The site on this DotD/TraH family lipoprotein from Betaproteobacteria poses a problem of mixed chemistry. Its helices and strands set greasy side chains beside charged ones, so a binder must cover nonpolar surface without stranding a charge away from water. Every structure here is modelled, and each gain, loss or tie is estimated by computer rather than measured.

Target: MKTMKLSTAVAPLMLALALAGCATKPTNEVTPDSEAYARQIILEKVDAAVQAQRDLAATTAEGQQQILRRQAALDADEVDIDYLGKPQPLLEAVAYRYGYKYVETGKRGDLKTVNIRVTKRPVVEVLRDVGYQIDSGADVVLDKDAKIIRLIYKKG

Starting binder, a helical miniprotein of 86 residues: SEEKEKQNFRAIFQIMKRMLKSLIKKTEDEEKKKQYKKLLKKAENLEKALENGMSLEDIEKKLDKILESLEFQDAYFDHMFRQLSQ

Predicted starting complex, target first:
Amino acid sequence: MKTMKLSTAVAPLMLALALAGCATKPTNEVTPDSEAYARQIILEKVDAAVQAQRDLAATTAEGQQQILRRQAALDADEVDIDYLGKPQPLLEAVAYRYGYKYVETGKRGDLKTVNIRVTKRPVVEVLRDVGYQIDSGADVVLDKDAKIIRLIYKKG
Amino acid sequence: SEEKEKQNFRAIFQIMKRMLKSLIKKTEDEEKKKQYKKLLKKAENLEKALENGMSLEDIEKKLDKILESLEFQDAYFDHMFRQLSQ
Repeated sequence: MKTMKLSTAVAPLMLALALAGCATKPTNEVTPDSEAYARQIILEKVDAAVQAQRDLAATTAEGQQQILRRQAALDADEVDIDYLGKPQPLLEAVAYRYGYKYVETGKRGDLKTVNIRVTKRPVVEVLRDVGYQIDSGADVVLDKDAKIIRLIYKKG
Repeated sequence: SEEKEKQNFRAIFQIMKRMLKSLIKKTEDEEKKKQYKKLLKKAENLEKALENGMSLEDIEKKLDKILESLEFQDAYFDHMFRQLSQ
């Protein structure tokens, strides 16, 4: 993150916000626009840190073993999920949790909102349920050999 | 402007605190709860430092260290599951 600091890359966006400076809220108050911006910054930094940590962990035997343990846990792990939303954020969060890559292939299309309400259910069953609910637009493939959760769009 | 940049940092701290407080309330795992509480304290201390006049450069450096940590990454994605479960 330090070599990937966004202070120079963020400056144009923050400068645009600074041009509205005369209309800024009181010092301690957070506006909806500032909240949306902050969520984006947190996500960008987390995504960069995840990639950097994954690359670093892969350079040591201990790190590789930890990655393998997370990946192996997918088969036996059970989760509580109460989710109503698009399938992609859920699939990405599952991939992160288990050391899998999340990959989309095919021509991106609109997918149904999924409704997942489970308690202590195997992670694999959650992935199947997502696949069932979006079957008209895409397939969800769990590739355990390649360690990929893949979303394959059916129509271009 | 410096005031706008402070406002953006305040927003980041508020989101971090809200996320961590929600995780602390909902988690049953005592070891994870301890990690979330440590992160929350770090965010609160850094927010106080901002309001007490710590330079924005130093705020950014310390904030980046928190956001880059494995503990925060895990909390962020744990929250995604719980936010998805709400």

The binder lays helices 1, 3 and 4 against the target. Each variant makes its swaps in the current lead, initially the starting binder, and is compared with it.

### Variant 1

Q: What does K4Y/F72D do?

A: It is a much poorer predicted binder, with no reliable pose. The binder's Lys4, in helix 1, has no steady contact, but its Phe72, in helix 4, rests on the target's Ile42 and Val46. Putting a carboxylate against that greasy patch is the likelier problem.

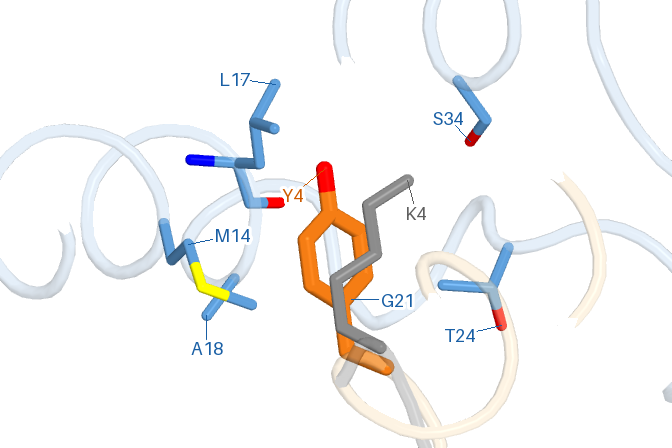
K4Y laid onto the earlier pose near target Leu17, Ala18 and Thr24, with the old side chain gray, the new one orange and target residues blue. These views use one predicted model apiece and draw its polar contacts as dashes; the description keeps to bonds found in a majority of the models.

### Variant 2

Q: How does F77Y/Q86Y compare?

A: It is predicted to bind better and becomes the current lead. In helix 4, Tyr77 keeps the ring's contacts with target Val46, Ala93 and Tyr96 and adds hydrogen bonds to target Asp47 and Glu92. At the binder's tail, Gln86 only grazes target Asp82, whereas Tyr86 lies against target Leu84. The tail also gains backbone hydrogen bonds, so either swap could be responsible.

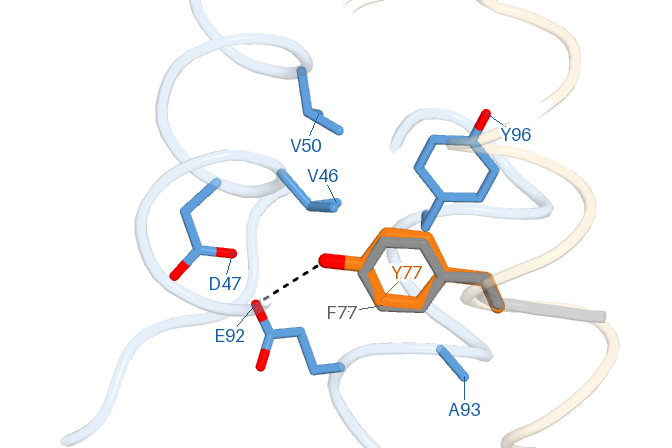
F77Y among target Val46, Asp47, Glu92, Ala93 and Tyr96.

### Variant 3

Q: What follows from L56A/Y77K?

A: The pair is predicted to destabilize the complex severely, and no dependable pose emerges. The binder's Leu56, in helix 3, makes no lasting target contact. Lys77 replaces a well-seated ring with a flexible, charged chain, which probably suits target Val46 and Ala93 poorly.

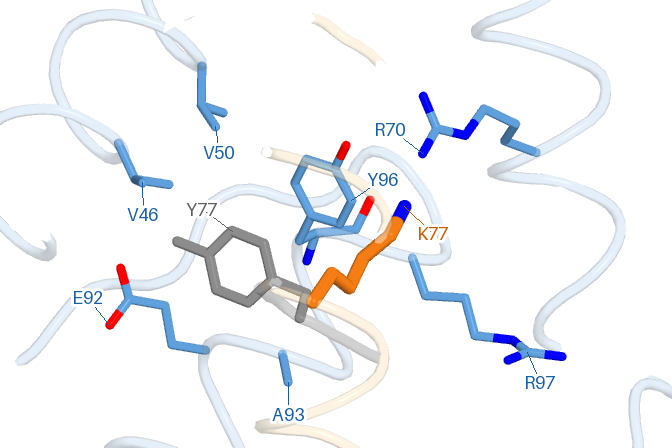
Y77K laid onto the earlier pose beside target Val46, Glu92, Ala93 and Tyr96.

### Variant 4

Q: What is the effect of F9Q/E60I?

A: It is predicted to be neutral, and the current lead stays. Neither binder position 9, in helix 1, nor 60, in helix 3, holds a steady contact before or after, which may explain why such different chemistry is tolerated.

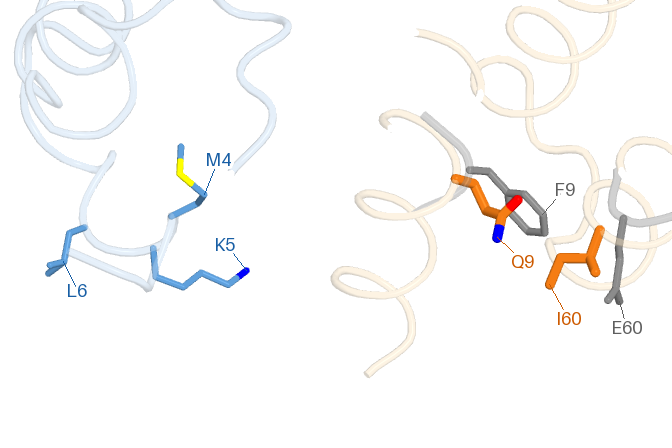
E60I and F9Q, with target Met4, Lys5 and Leu6.

### Variant 5

Q: How does L70F/Y86L fare?

A: It underperforms badly in silico. Binder position 70, in helix 4, meets target Gln53 as either Leu or Phe. Leu86, however, loses the tyrosine's contact with target Leu84, and the binder's Gln83 and Ser85 lose their backbone hydrogen bonds to that residue. A loosened tail may be the cost.

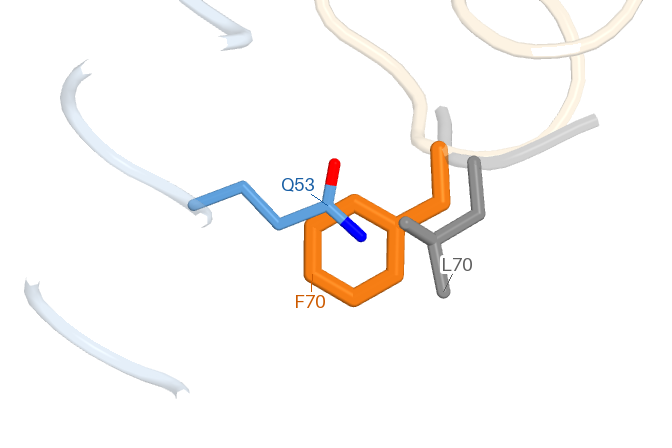
L70F beside target Gln53.

### Variant 6

Q: What happens with E60K/S85N?

A: The variant is predicted to bind far worse. The binder's Lys60 now sits near target Lys45, where like charges could repel. In the tail, Asn85 gives up serine's backbone hydrogen bond to target Leu84 and merely brushes target Tyr83. The binder's Gln83 and Tyr86 also let go of target Leu84.

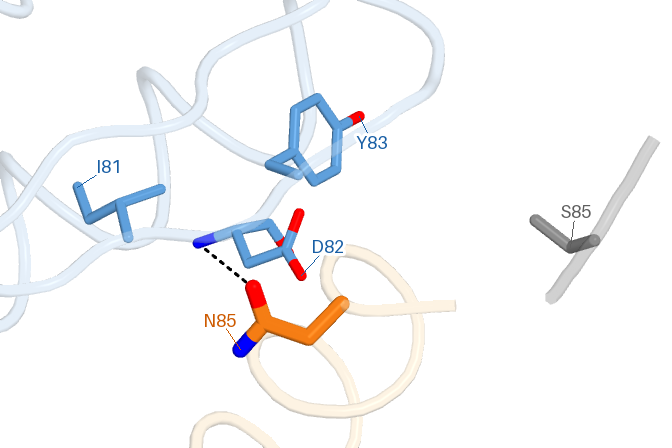
S85N near target Ile81, Asp82 and Tyr83, with the old binder laid onto the new pose.

### Variant 7

Q: What about L70F/S85I?

A: This pair is predicted to be strongly deleterious. The binder's Phe70 meets target Gln53, as leucine does. Its Ile85 keeps the backbone hydrogen bond to target Leu84 and adds packing against that residue and target Gly85. The contacts do not explain the loss.

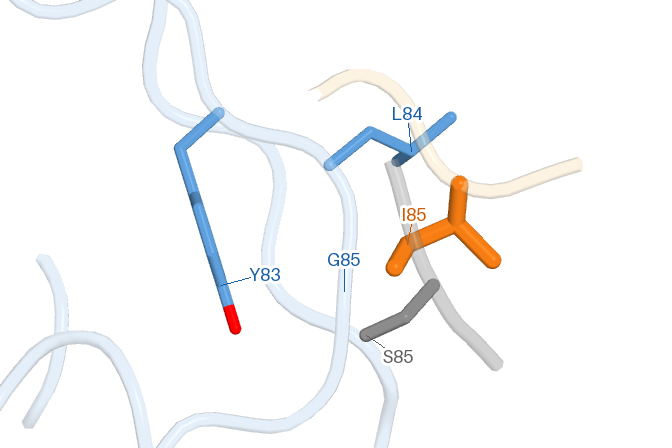
S85I with target Tyr83, Leu84 and Gly85.

### Variant 8

Q: Where does Q14M/Q83H land?

A: It is a poorer predicted binder. In helix 1, Met14 keeps glutamine's contact with target Val30 and also reaches target Glu35. In the tail, Gln83 lies on target Tyr83 and forms backbone hydrogen bonds with target Asp82 and Leu84, while His83 holds none of these. That detachment plausibly outweighs the added packing.

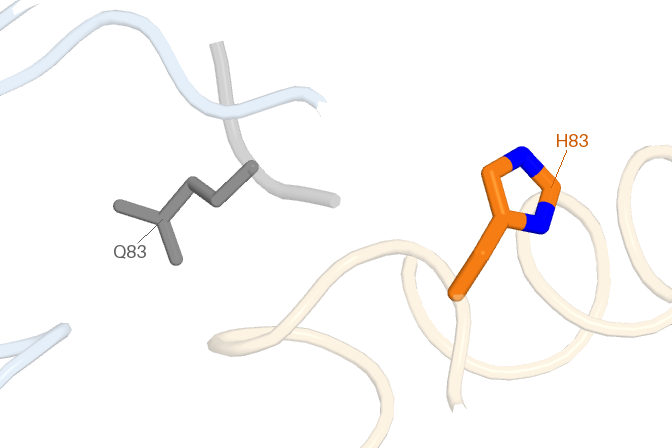
Q83H, with the old binder laid onto the new pose and no target residue close enough to draw.

### Variant 9

Q: What comes of E60L/R82L?

A: It underperforms in silico. Binder position 60 remains out of contact, and tail position 82 only skims the target as Arg or Leu. Nearby, though, the binder's Phe81 and Gln83 lose backbone hydrogen bonds to target Asp82 and Leu84, respectively. Arginine's charge may help hold the tail near this acidic strand.

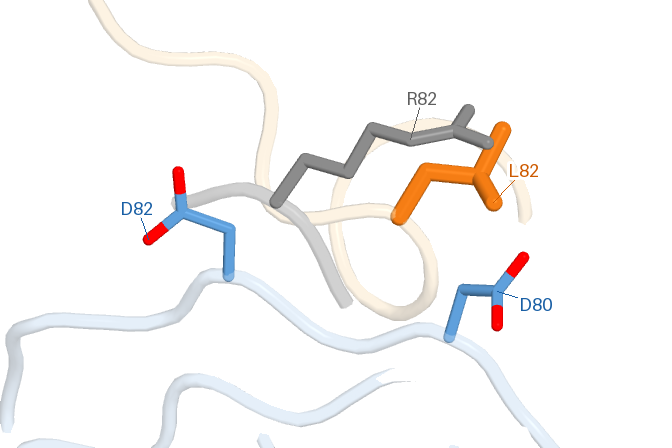
R82L near target Asp80 and Asp82.

### Variant 10

Q: How does F9L/Y77F perform?

A: It is predicted to destabilize the complex greatly. Binder position 9 stays clear of the target. Phe77 touches target Val46, Tyr96 and Arg97 but loses contact with Ala93 and the hydrogen bonds to Asp47 and Glu92. Farther off, the binder's Ala11 leaves target Val30. The fit seems to shift broadly, and neither swap can be singled out.

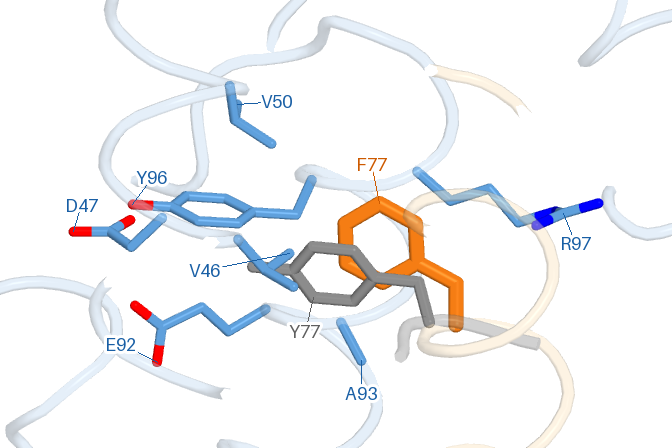
Y77F with target Val46, Asp47, Glu92, Ala93, Tyr96 and Arg97.

### Variant 11

Q: What does Q73V/M80I bring?

A: It outperforms the current lead in silico and replaces it. Both swaps sit in helix 4. Gln73 touches target Ala49, Val50 and Tyr96, while the shorter Val73 meets Val46 and Tyr96. Ile80 extends methionine's contact with target Ala93 to Tyr83 and Pro89. Compact, branched side chains may fit this nonpolar surface well enough to offset losses elsewhere, including binder Tyr86's contact with target Leu84.

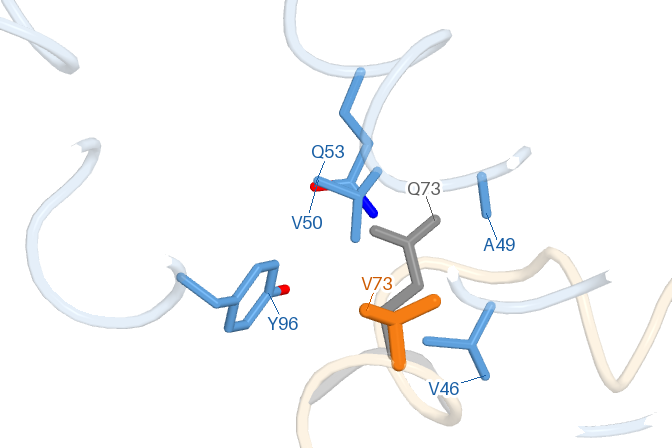
Q73V among target Val46, Ala49, Val50 and Tyr96.

### Variant 12

Q: What is the result of L67I/Y77Q?

A: The variant is a far poorer predicted binder. In helix 3, Ile67 keeps leucine's contact with target Lys45 and adds Val46. Gln77 retains target Ala93 and Tyr96 but loses Val46 and Glu92, and the binder's Phe72 slips off target Ile42. Glutamine probably cannot replace a ring's broad surface.

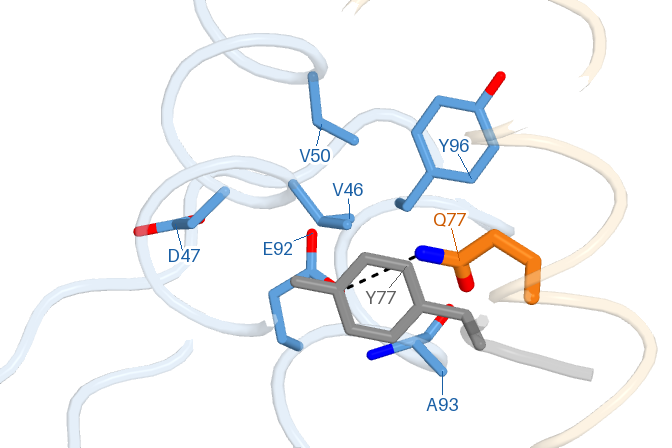
Y77Q with target Val46, Glu92, Ala93 and Tyr96.

### Variant 13

Q: How does F81H/Q83W turn out?

A: It is predicted to bind much worse. The binder's Phe81, in helix 4, nestles among target Ile81, Leu90, Ala93, Val94 and Arg97, whereas the smaller, more polar His81 keeps only Ala93 and Arg97. Trp83 loses glutamine's contact with target Tyr83, and both positions lose backbone hydrogen bonds to target Asp82. A new salt bridge from binder Asp78 to target Arg97 apparently cannot compensate.

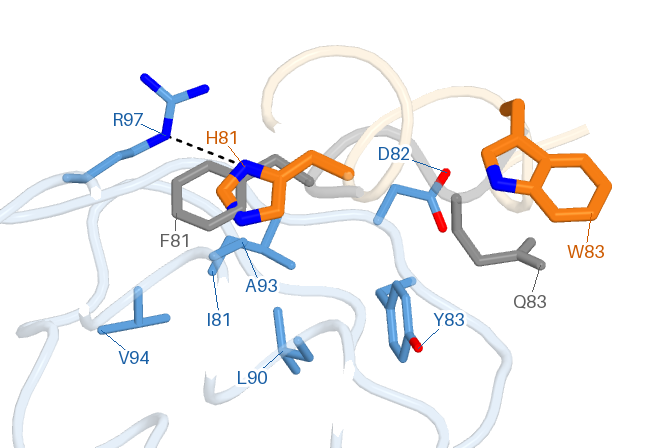
F81H and Q83W with target Ile81, Asp82, Tyr83, Leu90 and Val94.

### Variant 14

Q: What does Y77F/L84P do?

A: It is predicted to be beneficial and becomes the current lead. Phe77 forfeits the hydrogen bond to target Glu92 but keeps tyrosine's packing and adds target Val50. In the tail, Leu84 has no steady contact by this stage, while Pro84 rests on target Asp82, perhaps stiffening the chain. Y77F also appears in variant 10, so its effect seems to depend on context, and the hydroxyl looks dispensable here.

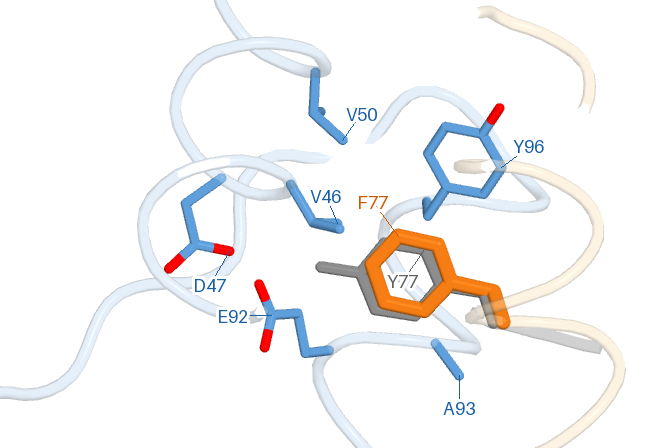
Y77F among target Val46, Val50, Glu92, Ala93 and Tyr96.

### Variant 15

Q: How does E68G/L70F compare?

A: It is predicted to bind about as well, so the current lead stands. At the end of helix 3, Glu68 and Gly68 both only graze target Ala49. Phe70 firms up leucine's now faint contact with target Gln53. This tie suggests that L70F alone need not explain the losses in variants 5 and 7.

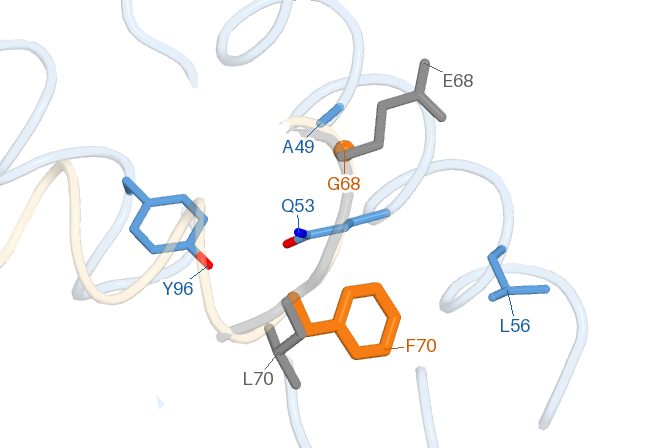
L70F and E68G near target Ala49, Gln53 and Tyr96.

### Variant 16

Q: What changes with Q7H/D64E?

A: The pair is predicted to be neutral and is not carried forward. In helix 1, His7 loses glutamine's hydrogen bond to the backbone of target Thr27, and binder Asn8 loses its bond to target Ser34. In helix 3, Glu64 preserves aspartate's salt bridge with target Lys45 and adds packing against it. These changes may offset one another.

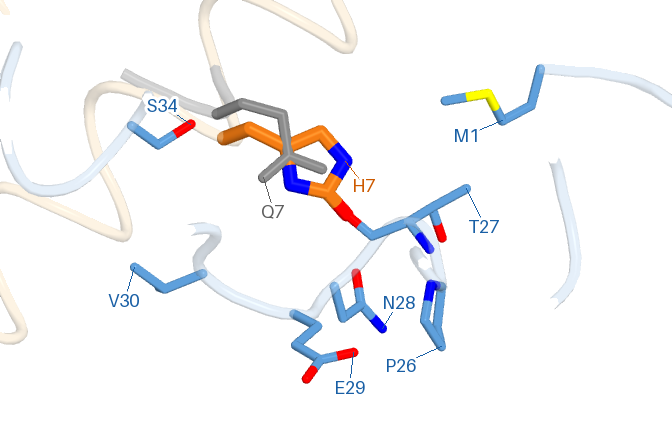
Q7H near target Thr27, Asn28 and Glu29.

### What the target favors

The best design overall is variant 14, a far better predicted binder than the start. It carries Q73V/M80I/L84P/Q86Y, with position 77 back at phenylalanine.

Final binder: SEEKEKQNFRAIFQIMKRMLKSLIKKTEDEEKKKQYKKLLKKAENLEKALENGMSLEDIEKKLDKILESLEFVDAYFDHIFRQPSY

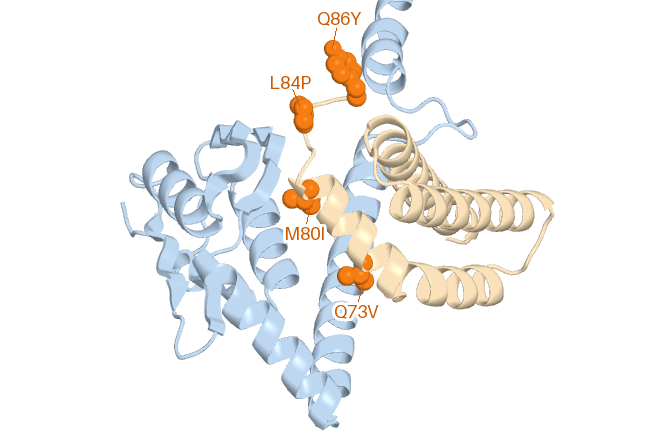
The final complex, with the target pale blue, the binder pale orange and side chains that differ from the start as orange spheres.

The predictions favor a nonpolar face on binder helix 4: Phe72 against target Ile42 and Val46, an aromatic ring at 77 spanning target Val46, Ala93 and Tyr96, and Phe81 among target Ile81, Leu90 and Val94. The branched pair Val73 and Ile80 fills in around them.

In helix 1, Ala11, Ile12 and Ile15 cover the target from Val30 to Ile42, though no variant tests them. At the edges, binder Arg18 pairs with target Glu35, and either Asp or Glu at binder position 64 pairs with target Lys45. The tail is favored when it lies along the target strand at Asp82 and Tyr83, as with binder Gln83 and Pro84.

The predictions argue against charged or polar replacements for the rings at binder positions 72, 77 and 81, a positive charge near target Lys45, and swaps that peel the tail away. Because every variant pairs its swaps, these preferences remain inferences.